Side-chain substitutions in a nanobody designed against a Spo0A homolog

The target is the stage 0 sporulation protein A homolog from Lachnospiraceae.

Target sequence: MLRIGICDDIREEVEKQEKQVRQITYQIGIRADIRKCYSGMDLLMEIELSGQFDIILLDIELGGMNGIETARQIRESDVNCNIIFITSFEQYSKEAISVHPFAFVDKPITYAQMEKLISDVYEKLQIDDKFAFKSNKTYYNISLNKIMYFISEKTITNVYFIDKICTFYGKMNDVEINLRKKQVDFWRIHHSFWLIRGI

Starting nanobody, numbered sequentially along the chain: QVQLVESGGGLVQAGGSLRLSCTASGRTFSVSGMAWFRQAPGKEREFLATVLFVKGTIYYMDSVKGRFTISRDKGKNTVYLQMDSLKPEDTAVYYCTAATYGENSTLYWGQGTQVTVSS

Folding the sequences together gives this model.
């Protein structure tokens, strides 16, 4: 299930993009959960209620909180969401870099452009960032998105998943070096007191 | 459909504190979050802080994080903005907003309250 947020204060633009995305995901055989949002606060509320998105199609010129500030707030808790800015204002491209968008696209977005963007993100998501380790003579290569945190006790590191724990020989410093080679930063899990802290 | 009444603005010396309040009335059951904005003379309106009502999640603009605190009195449909360590550049009209959620999402704005910080 690919979760997609569309955020623009112009309702006709949201409807246009929703139609494009629904047709594209249907054609490539992906199940999609599409949420329509009409302000930065609306998008933040949707994330609170429904969880994080895989893709956010986001205009910059929003009433109230603008799209770049909205994206900054999202980035405080989600470095993995693929943000695509779709806007009429090229002057924001430098500022937008700071939130690490997947793409920056001028309005109007065409069906072909949307199709390429959705497909490119989907392919990226299929090539998961993975963490490799050996536990009990078995070699594992597990998606980072299934790992909640790591805890090291001397030379033994426990890997905590949503539904299980695995143990391997390794120091947290070596884990940190491996994770720095990935495109994913460490998460700030404030009450998980044994987690490696990011910034 | 939603009316917002702000209070607590005024004149304060640099380094001082003020607490703004905003009470929502009318058809408030659809309100899912409230926020504070400000607009200084000759500048665009800027976001400051928001509280989302479902989980109580709070967001701040970086420039006010640590000095301003947003809070909510759920029983009275009231939000507050505690402003500490005020600077002359905090001088502005401060606006309360309320947001409804979903397809009929709308922002409602208060009339604004003036905050003036003297040096």
């Amino acid at each position: 299930m690919l979760r997609i947020g569309i955020c623009d204060d112009i309702r006709e633009e949201v409807e246009k993009q929703e139609k494009q995305v629904r047709q594209i995901t249907y054609q490539i055989g992906i199940r999609a959960d599409i949420r329509k949002c009409y302000s930065g606060m609306d998008l933040l509320m949707e994330i609170e209620l429904s969880g994080q998105f895989d893709i956010i199609l986001l205009d910059i010129e929003l009433g109230g909180m603008n799209g770049i500030e909205t994206a900054r707030q999202i980035r405080e808790s989600d470095v993995n969401c693929n943000i695509i800015f779709i806007t009429s204002f090229e002057q924001y491209s430098k500022e937008a870099i700071s939130v690490h968008p997947f793409a920056f696209v001028d309005k109007p977005i065409t069906y072909a452009q949307m199709e390429k963007l959705i497909s490119d993100v989907y392919e990226k998501l299929q090539i998961d960032d993975k963490f490799a380790f050996k536990s009990n003579k078995t070699y594992y290569n597990i998606s980072l998105n299934k790992i909640m945190y790591f805890i090291s006790e001397k030379t033994i590191t426990n890997v905590y998943f949503i539904d299980k724990i695995c143990t391997f020989y390794g120091k947290m410093n070596d884990v940190e070096i491996n994770l720095r080679k990935k495109q994913v930063d460490f998460w700030r899990i404030h009450h998980s007191f044994w987690l490696i802290r990011g910034i | 459909q939603v009316q917002l009444v702000e209070s607590g603005g005024g004149l304060v010396q640099a380094g001082g504190s003020l607490r703004l309040s905003c009470t929502a009335s009318g058809r408030t059951f659809s309100v899912s979050g409230m926020a504070w904005f400000r607009q200084a003379p000759g500048k665009e309106r800027e976001f400051l802080a928001t509280v989302l009502f479902v989980k109580g999640t709070i967001y701040y603009m970086d420039s006010v994080k640590g000095r301003f605190t947003i809070s909510r009195d759920k029983g009275k449909n009231t939000v507050y903005l505690q402003m500490d360590s005020l600077k002359p550049e905090d001088t502005a009209v401060y606006y309360c907003t309320a947001a409804t959620y979903g397809e009929n999402s709308t922002l409602y704005w208060g009339q604004g309250t003036q905050v003036t910080v003297s040096s």

All structures and binding changes described here are computational predictions, not laboratory measurements.

The first variant is S32F, in the nanobody's CDR1, and it is predicted to be deleterious. The original serine only grazes the target's M45. With phenylalanine there, the complex has no reliable pose, so the new contacts cannot be read. A large ring may need more room than this spot offers. The starting design remains the baseline.

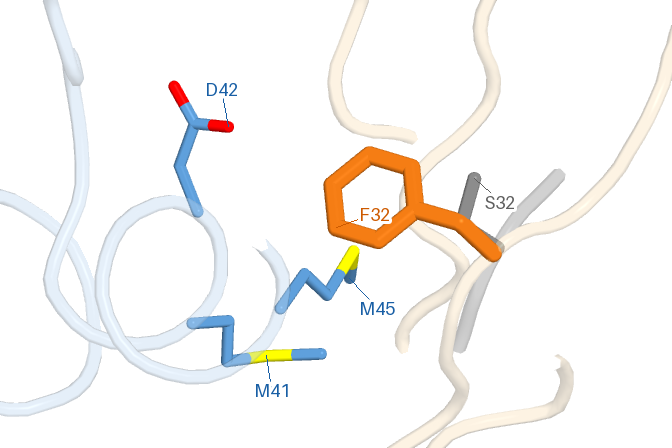
S32F laid onto the earlier design's pose near target residues M41, D42 and M45, with the old side chain in gray, the new one in orange and the target's residues in blue. Each close-up shows one of several predicted models, with close polar atoms joined by dashes; only those that persist from model to model count as bonds in the text.

S105L, in CDR3, makes the modelled interaction weaker. In the baseline, S105 rests against the target's Y38 and hydrogen bonds to its D42, while the serine's backbone bonds to target R11. The leucine variant cannot be placed with confidence. Leucine has no hydroxyl to offer an aspartate, so the likely cost is replacing a polar partner with hydrocarbon next to a charged group. Serine stays.

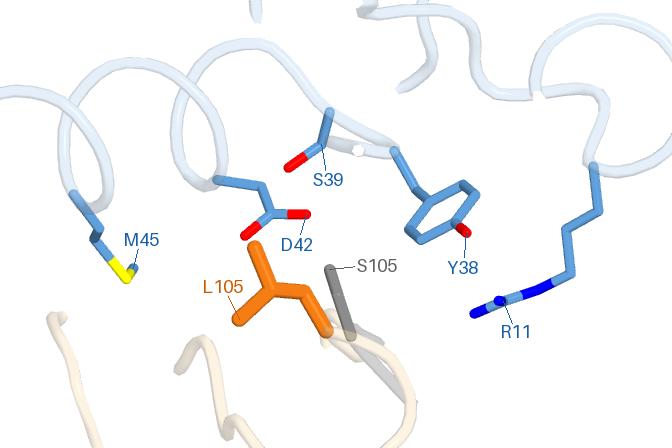
S105L overlaid on the earlier pose, with target residues R11, Y38, S39, D42 and M45.

For A99L, also in CDR3, the predicted effect is strongly positive. Alanine contacts the target's M41, and leucine keeps that contact while extending to target D42. Methionine is flexible and nonpolar, a natural partner for an aliphatic side chain, and the longer leucine probably fills space that a methyl group leaves empty. Elsewhere, the backbone of the nanobody's E103 loses its hydrogen bond to target R11, but the design comes out well ahead regardless. A99L becomes part of the baseline.

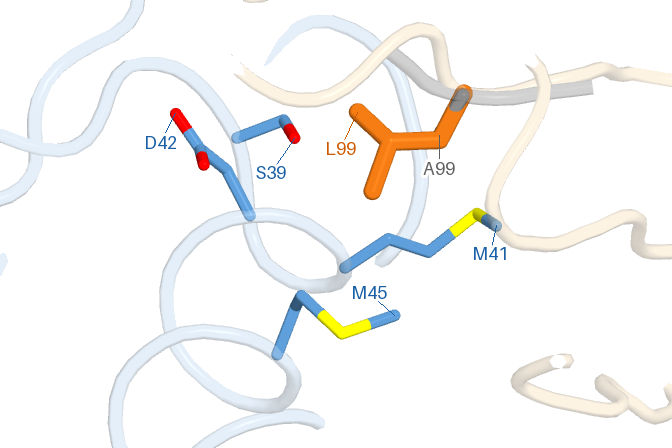
A99L with target residues S39, M41, D42 and M45.

With Y101L, further along CDR3, the modelled interaction gets much weaker. The tyrosine lies against the target's M45 and L49 and hydrogen bonds to its E46, serving both the nonpolar and the acidic parts of a helix. No dependable pose emerges for leucine. It could in principle pack against the nonpolar pair, but it has neither a flat ring nor a hydrogen bond donor in its side chain, which suggests that hydrophobicity alone is not enough here. The substitution is dropped.

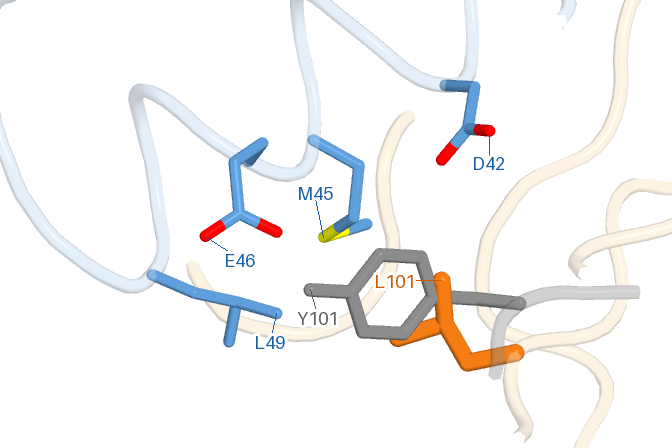
Y101L with target residues D42, M45, E46 and L49.

M34V, in CDR1, is predicted to be strongly deleterious. The methionine has only marginal contact with the target's M41, and the valine variant leaves the binding geometry uncertain. So slight a contact does not explain so large a loss. In antibody domains this residue usually points into the core, so a shorter, branched side chain may disturb the support for the loop. The baseline keeps M34.

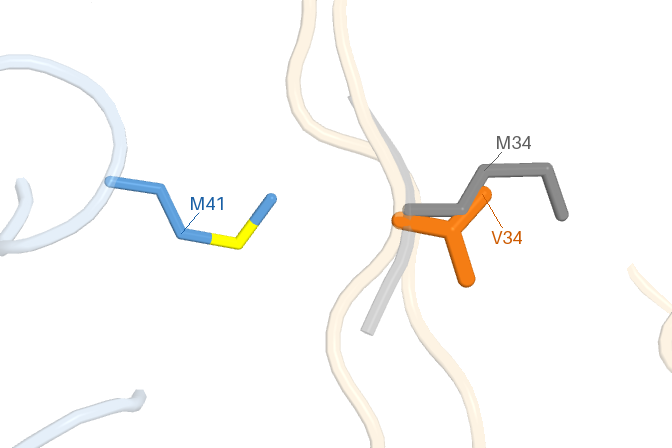
M34V placed on the earlier pose, with target residue M41.

The predicted effect of L107F, in CDR3, is large and negative. Leucine sits against the target's S39 and M41, where a loop leads into a helix, and with phenylalanine the model finds no convincing arrangement of the complex. Both side chains are hydrophobic, so shape is the more plausible problem: a broad, rigid ring may not fit where leucine does. L107 is retained.

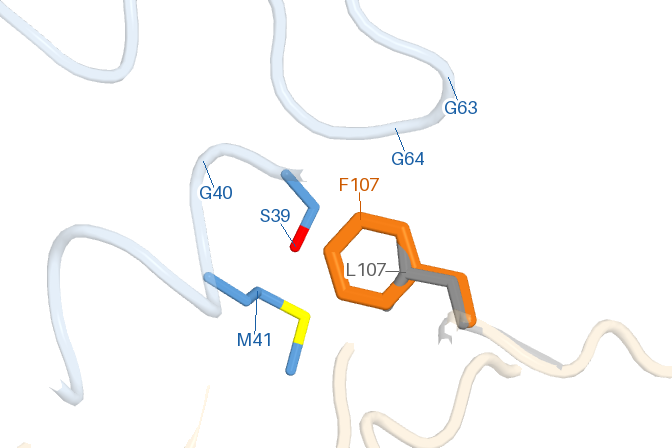
L107F superimposed on the earlier pose, with target residues S39, G40, M41, G63 and G64.

In CDR2, L52P weakens the modelled interaction sharply. L52 nestles against the target's L44, M45 and E48, which lie close together on one helix. The pose of the proline variant is unresolved. Proline has less reach than leucine, restricts the backbone and removes an amide hydrogen, so it could spoil both the local packing and the shape of CDR2. It is not carried forward.

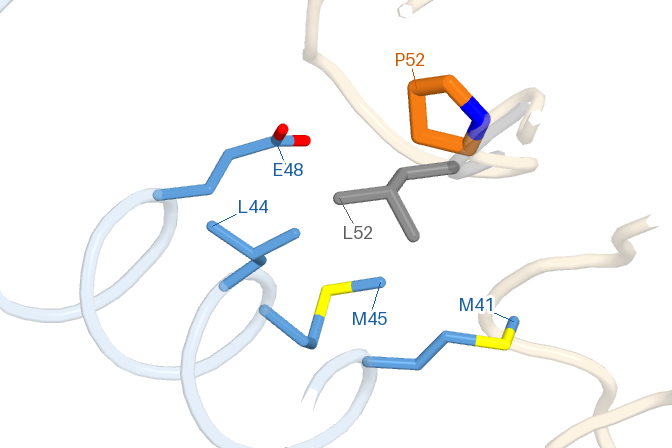
L52P laid onto the earlier pose, with target residues M41, L44, M45 and E48.

At the same position, L52Y is predicted to be deleterious. Tyrosine keeps leucine's contacts with the target's L44, M45 and E48, and it also reaches target M41, packing against it and hydrogen bonding to its backbone. These contacts do not account for the loss, although the ring may crowd the site. Extra contacts are no guarantee of a better design, and taken with the proline result, this suggests that leucine's size and shape suit the spot. The baseline is unchanged.

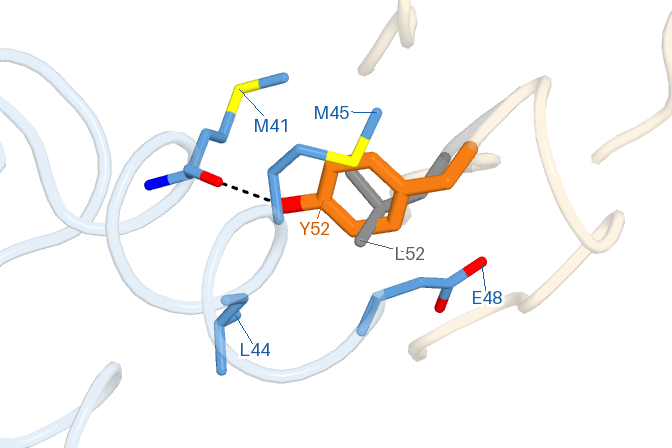
L52Y with target residues M41, L44, M45 and E48.

Back in CDR3, Y101H is predicted to be beneficial. Histidine preserves the tyrosine's packing against the target's M45 and L49 and its hydrogen bond to E46. It now also packs against E46 and forms a hydrogen bond to target D42. The compact ring, with its polar nitrogens, seems well matched to a patch where acidic and nonpolar residues sit side by side. This fits the leucine result too, since tyrosine and histidine both combine a ring with hydrogen bonding. Y101H joins A99L in the baseline.

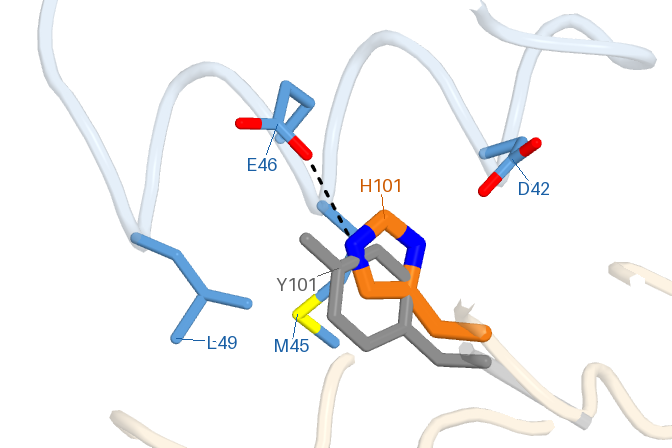
Y101H with target residues D42, M45, E46 and L49.

G33A, in CDR1, has a strongly negative predicted effect. The glycine just brushes the target's M41, and adding a methyl group leaves the complex without a trustworthy pose. There may be no room for a side chain, or the loop may need backbone angles that glycine adopts more easily. The contacts cannot distinguish between these explanations. Glycine is kept.

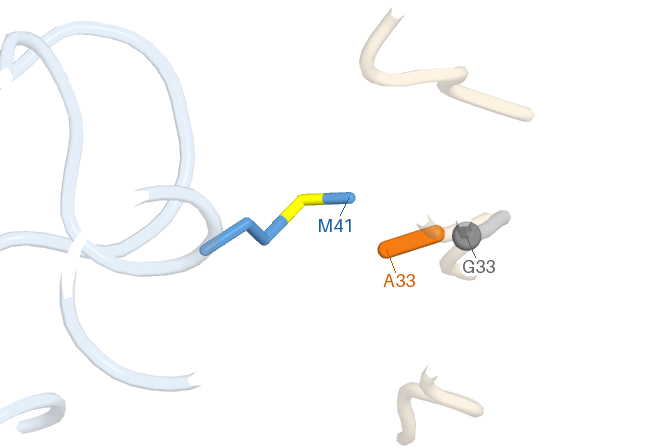
G33A with target residue M41.

The modelled interaction becomes much weaker with G56K, in CDR2. Glycine lies at the edge of contact with the target's E48. A lysine might seem a good partner for that glutamate, but it makes no consistent contact with the target at all. One possibility is that losing glycine strains the turn between the nanobody's K55 and T57, both of which hydrogen bond to E48. The variant is set aside.

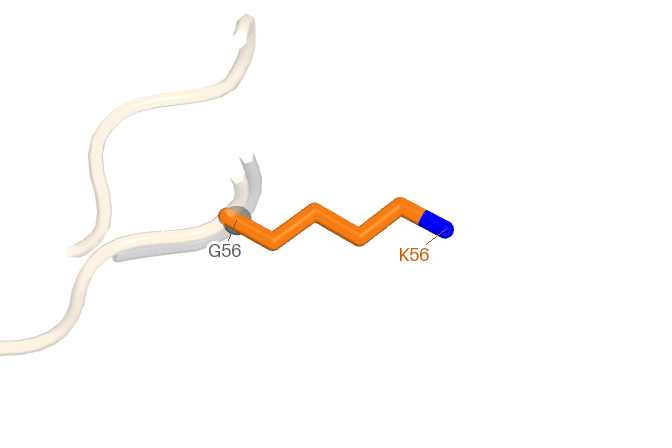
G56K, with no target residue close enough to be drawn.

S32R, in CDR1, is predicted to be highly deleterious. In the current baseline, S32 packs against the target's M45, whereas the arginine variant has no well-defined pose. The acidic residues on that target helix do not appear to make a long cationic side chain welcome. Since phenylalanine also does worse than serine, the simplest inference is that this position needs something small. S32 stays.

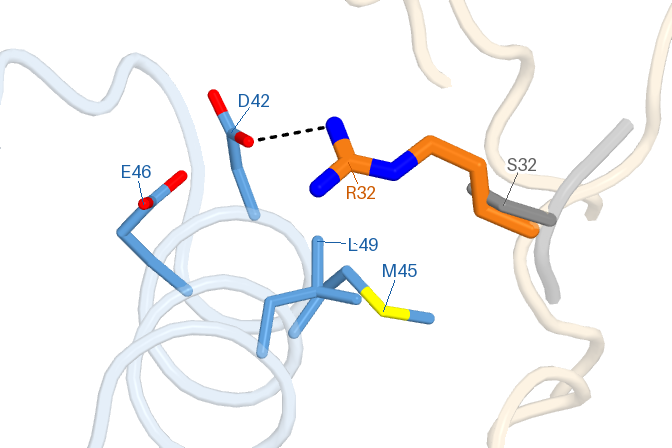
S32R with target residues D42, M45, E46 and L49.

L107T, in CDR3, makes the modelled interaction far weaker. Leucine in this baseline packs against the target's S39, and the shorter, more polar threonine hardly reaches it. Lost packing is a reasonable explanation, perhaps along with poorer support for CDR3 itself. With both a larger ring and a smaller side chain faring badly, the position seems to call for a medium-sized aliphatic residue. Leucine remains in the baseline.

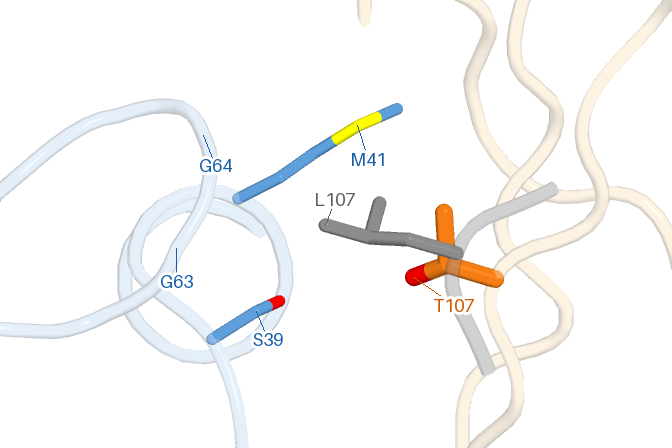
L107T with target residues S39, M41, G63 and G64.

For K55R, in CDR2, the predicted effect is negative. K55 packs against the target's E48, hydrogen bonds to it through the nanobody backbone, and also bonds to the glutamate's own backbone. Arginine reproduces all of this and keeps the positive charge, so the contacts leave the decline unexplained. Even a conservative substitution can carry a predicted cost, and lysine is retained.

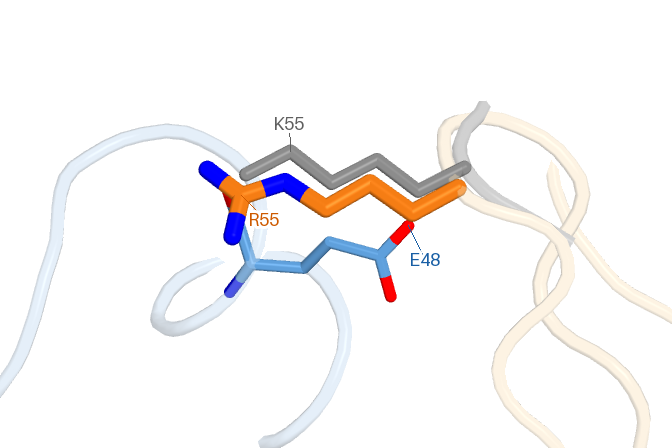
K55R with target residue E48.

M34I, in CDR1, weakens the modelled interaction. Isoleucine, like methionine, scarcely meets the target's M41. The visible difference is in CDR2, where the backbone of the nanobody's K55 loses its hydrogen bond to target E48. This hints that residue 34 acts indirectly, by holding the binding loops in position. Valine and isoleucine both branch close to the backbone, and either may fit less well than the unbranched methionine. The baseline keeps M34.

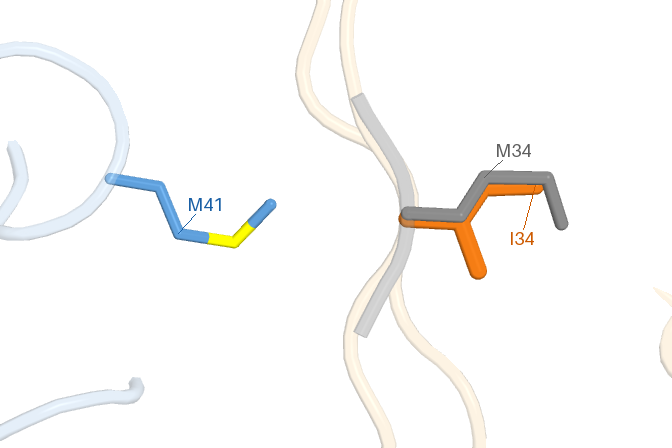
M34I with target residue M41.

F53I, in CDR2, is predicted to be strongly deleterious. Phenylalanine and isoleucine each make only glancing contact with the target's M45, so direct contacts do not explain the result. The ring may help organize the nanobody's own loops. This substitution is not adopted.

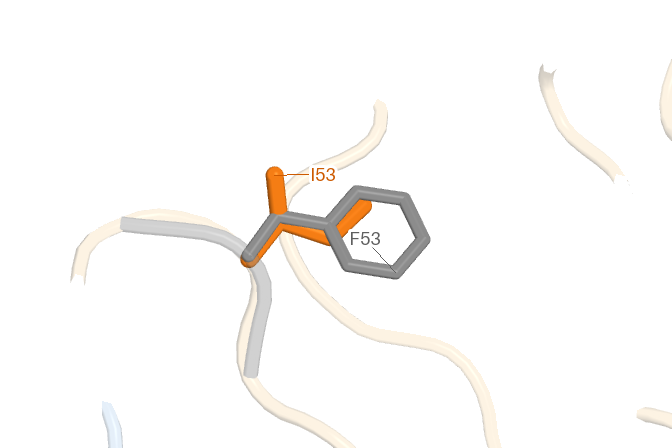
F53I, with no target residue near enough to be shown.

The best design overall is A99L/Y101H. Its modelled interaction is much stronger than that of the starting nanobody, and the predicted interface is of moderate confidence.

Final sequence: QVQLVESGGGLVQAGGSLRLSCTASGRTFSVSGMAWFRQAPGKEREFLATVLFVKGTIYYMDSVKGRFTISRDKGKNTVYLQMDSLKPEDTAVYYCTALTHGENSTLYWGQGTQVTVSS

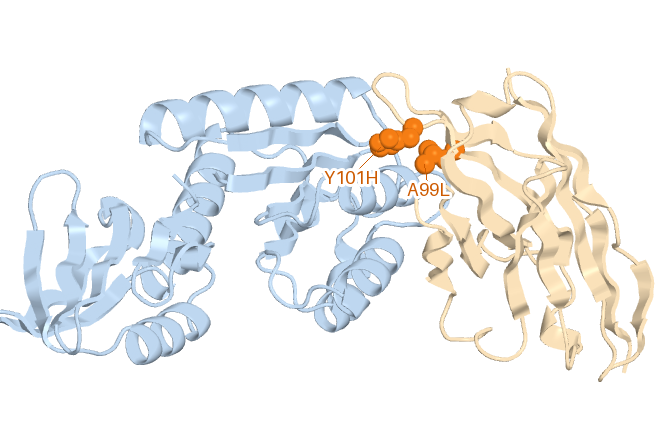
The whole final complex, with the target in pale blue, the nanobody in pale orange and the side chains that differ from the start as orange spheres.

The predictions favor a binder that covers the target helix running through M41, L44, M45 and L49 with closely fitting nonpolar groups, while offering hydrogen bonds to the acidic D42, E46 and E48. On the nanobody, that means leucine at 99, which in the final design touches target M41, D42 and M45, and a ring that can hydrogen bond at 101, with histidine the best of those tried. Leucine is also preferred at 52, against target L44, M45 and E48, and at 107, against target S39. Serine at 105 serves target D42 and R11, and lysine at 55 engages target E48 alongside T57.

The nanobody's framework supplies the rest of the modelled interface. F37, F47 and W109 cover the target's G64 and M65 region, Y60 joins CDR2's Y59 in meeting target Q73, and K65 forms a salt bridge with target E76, which also lies close to the like-charged D62 of the nanobody. None of these positions was varied, so their individual importance is untested.

The predictions argue against bulky side chains at nanobody positions 32, 52 and 107, against proline at 52 or threonine at 107, and against trading the polar groups at 101 and 105 for leucine. Adding positive charge near the target's acidic residues brings no predicted benefit where it was tried. They also favor leaving the nanobody's G33, M34, F53 and G56 alone: these residues have little contact with the target, but they may shape the loops that bind it.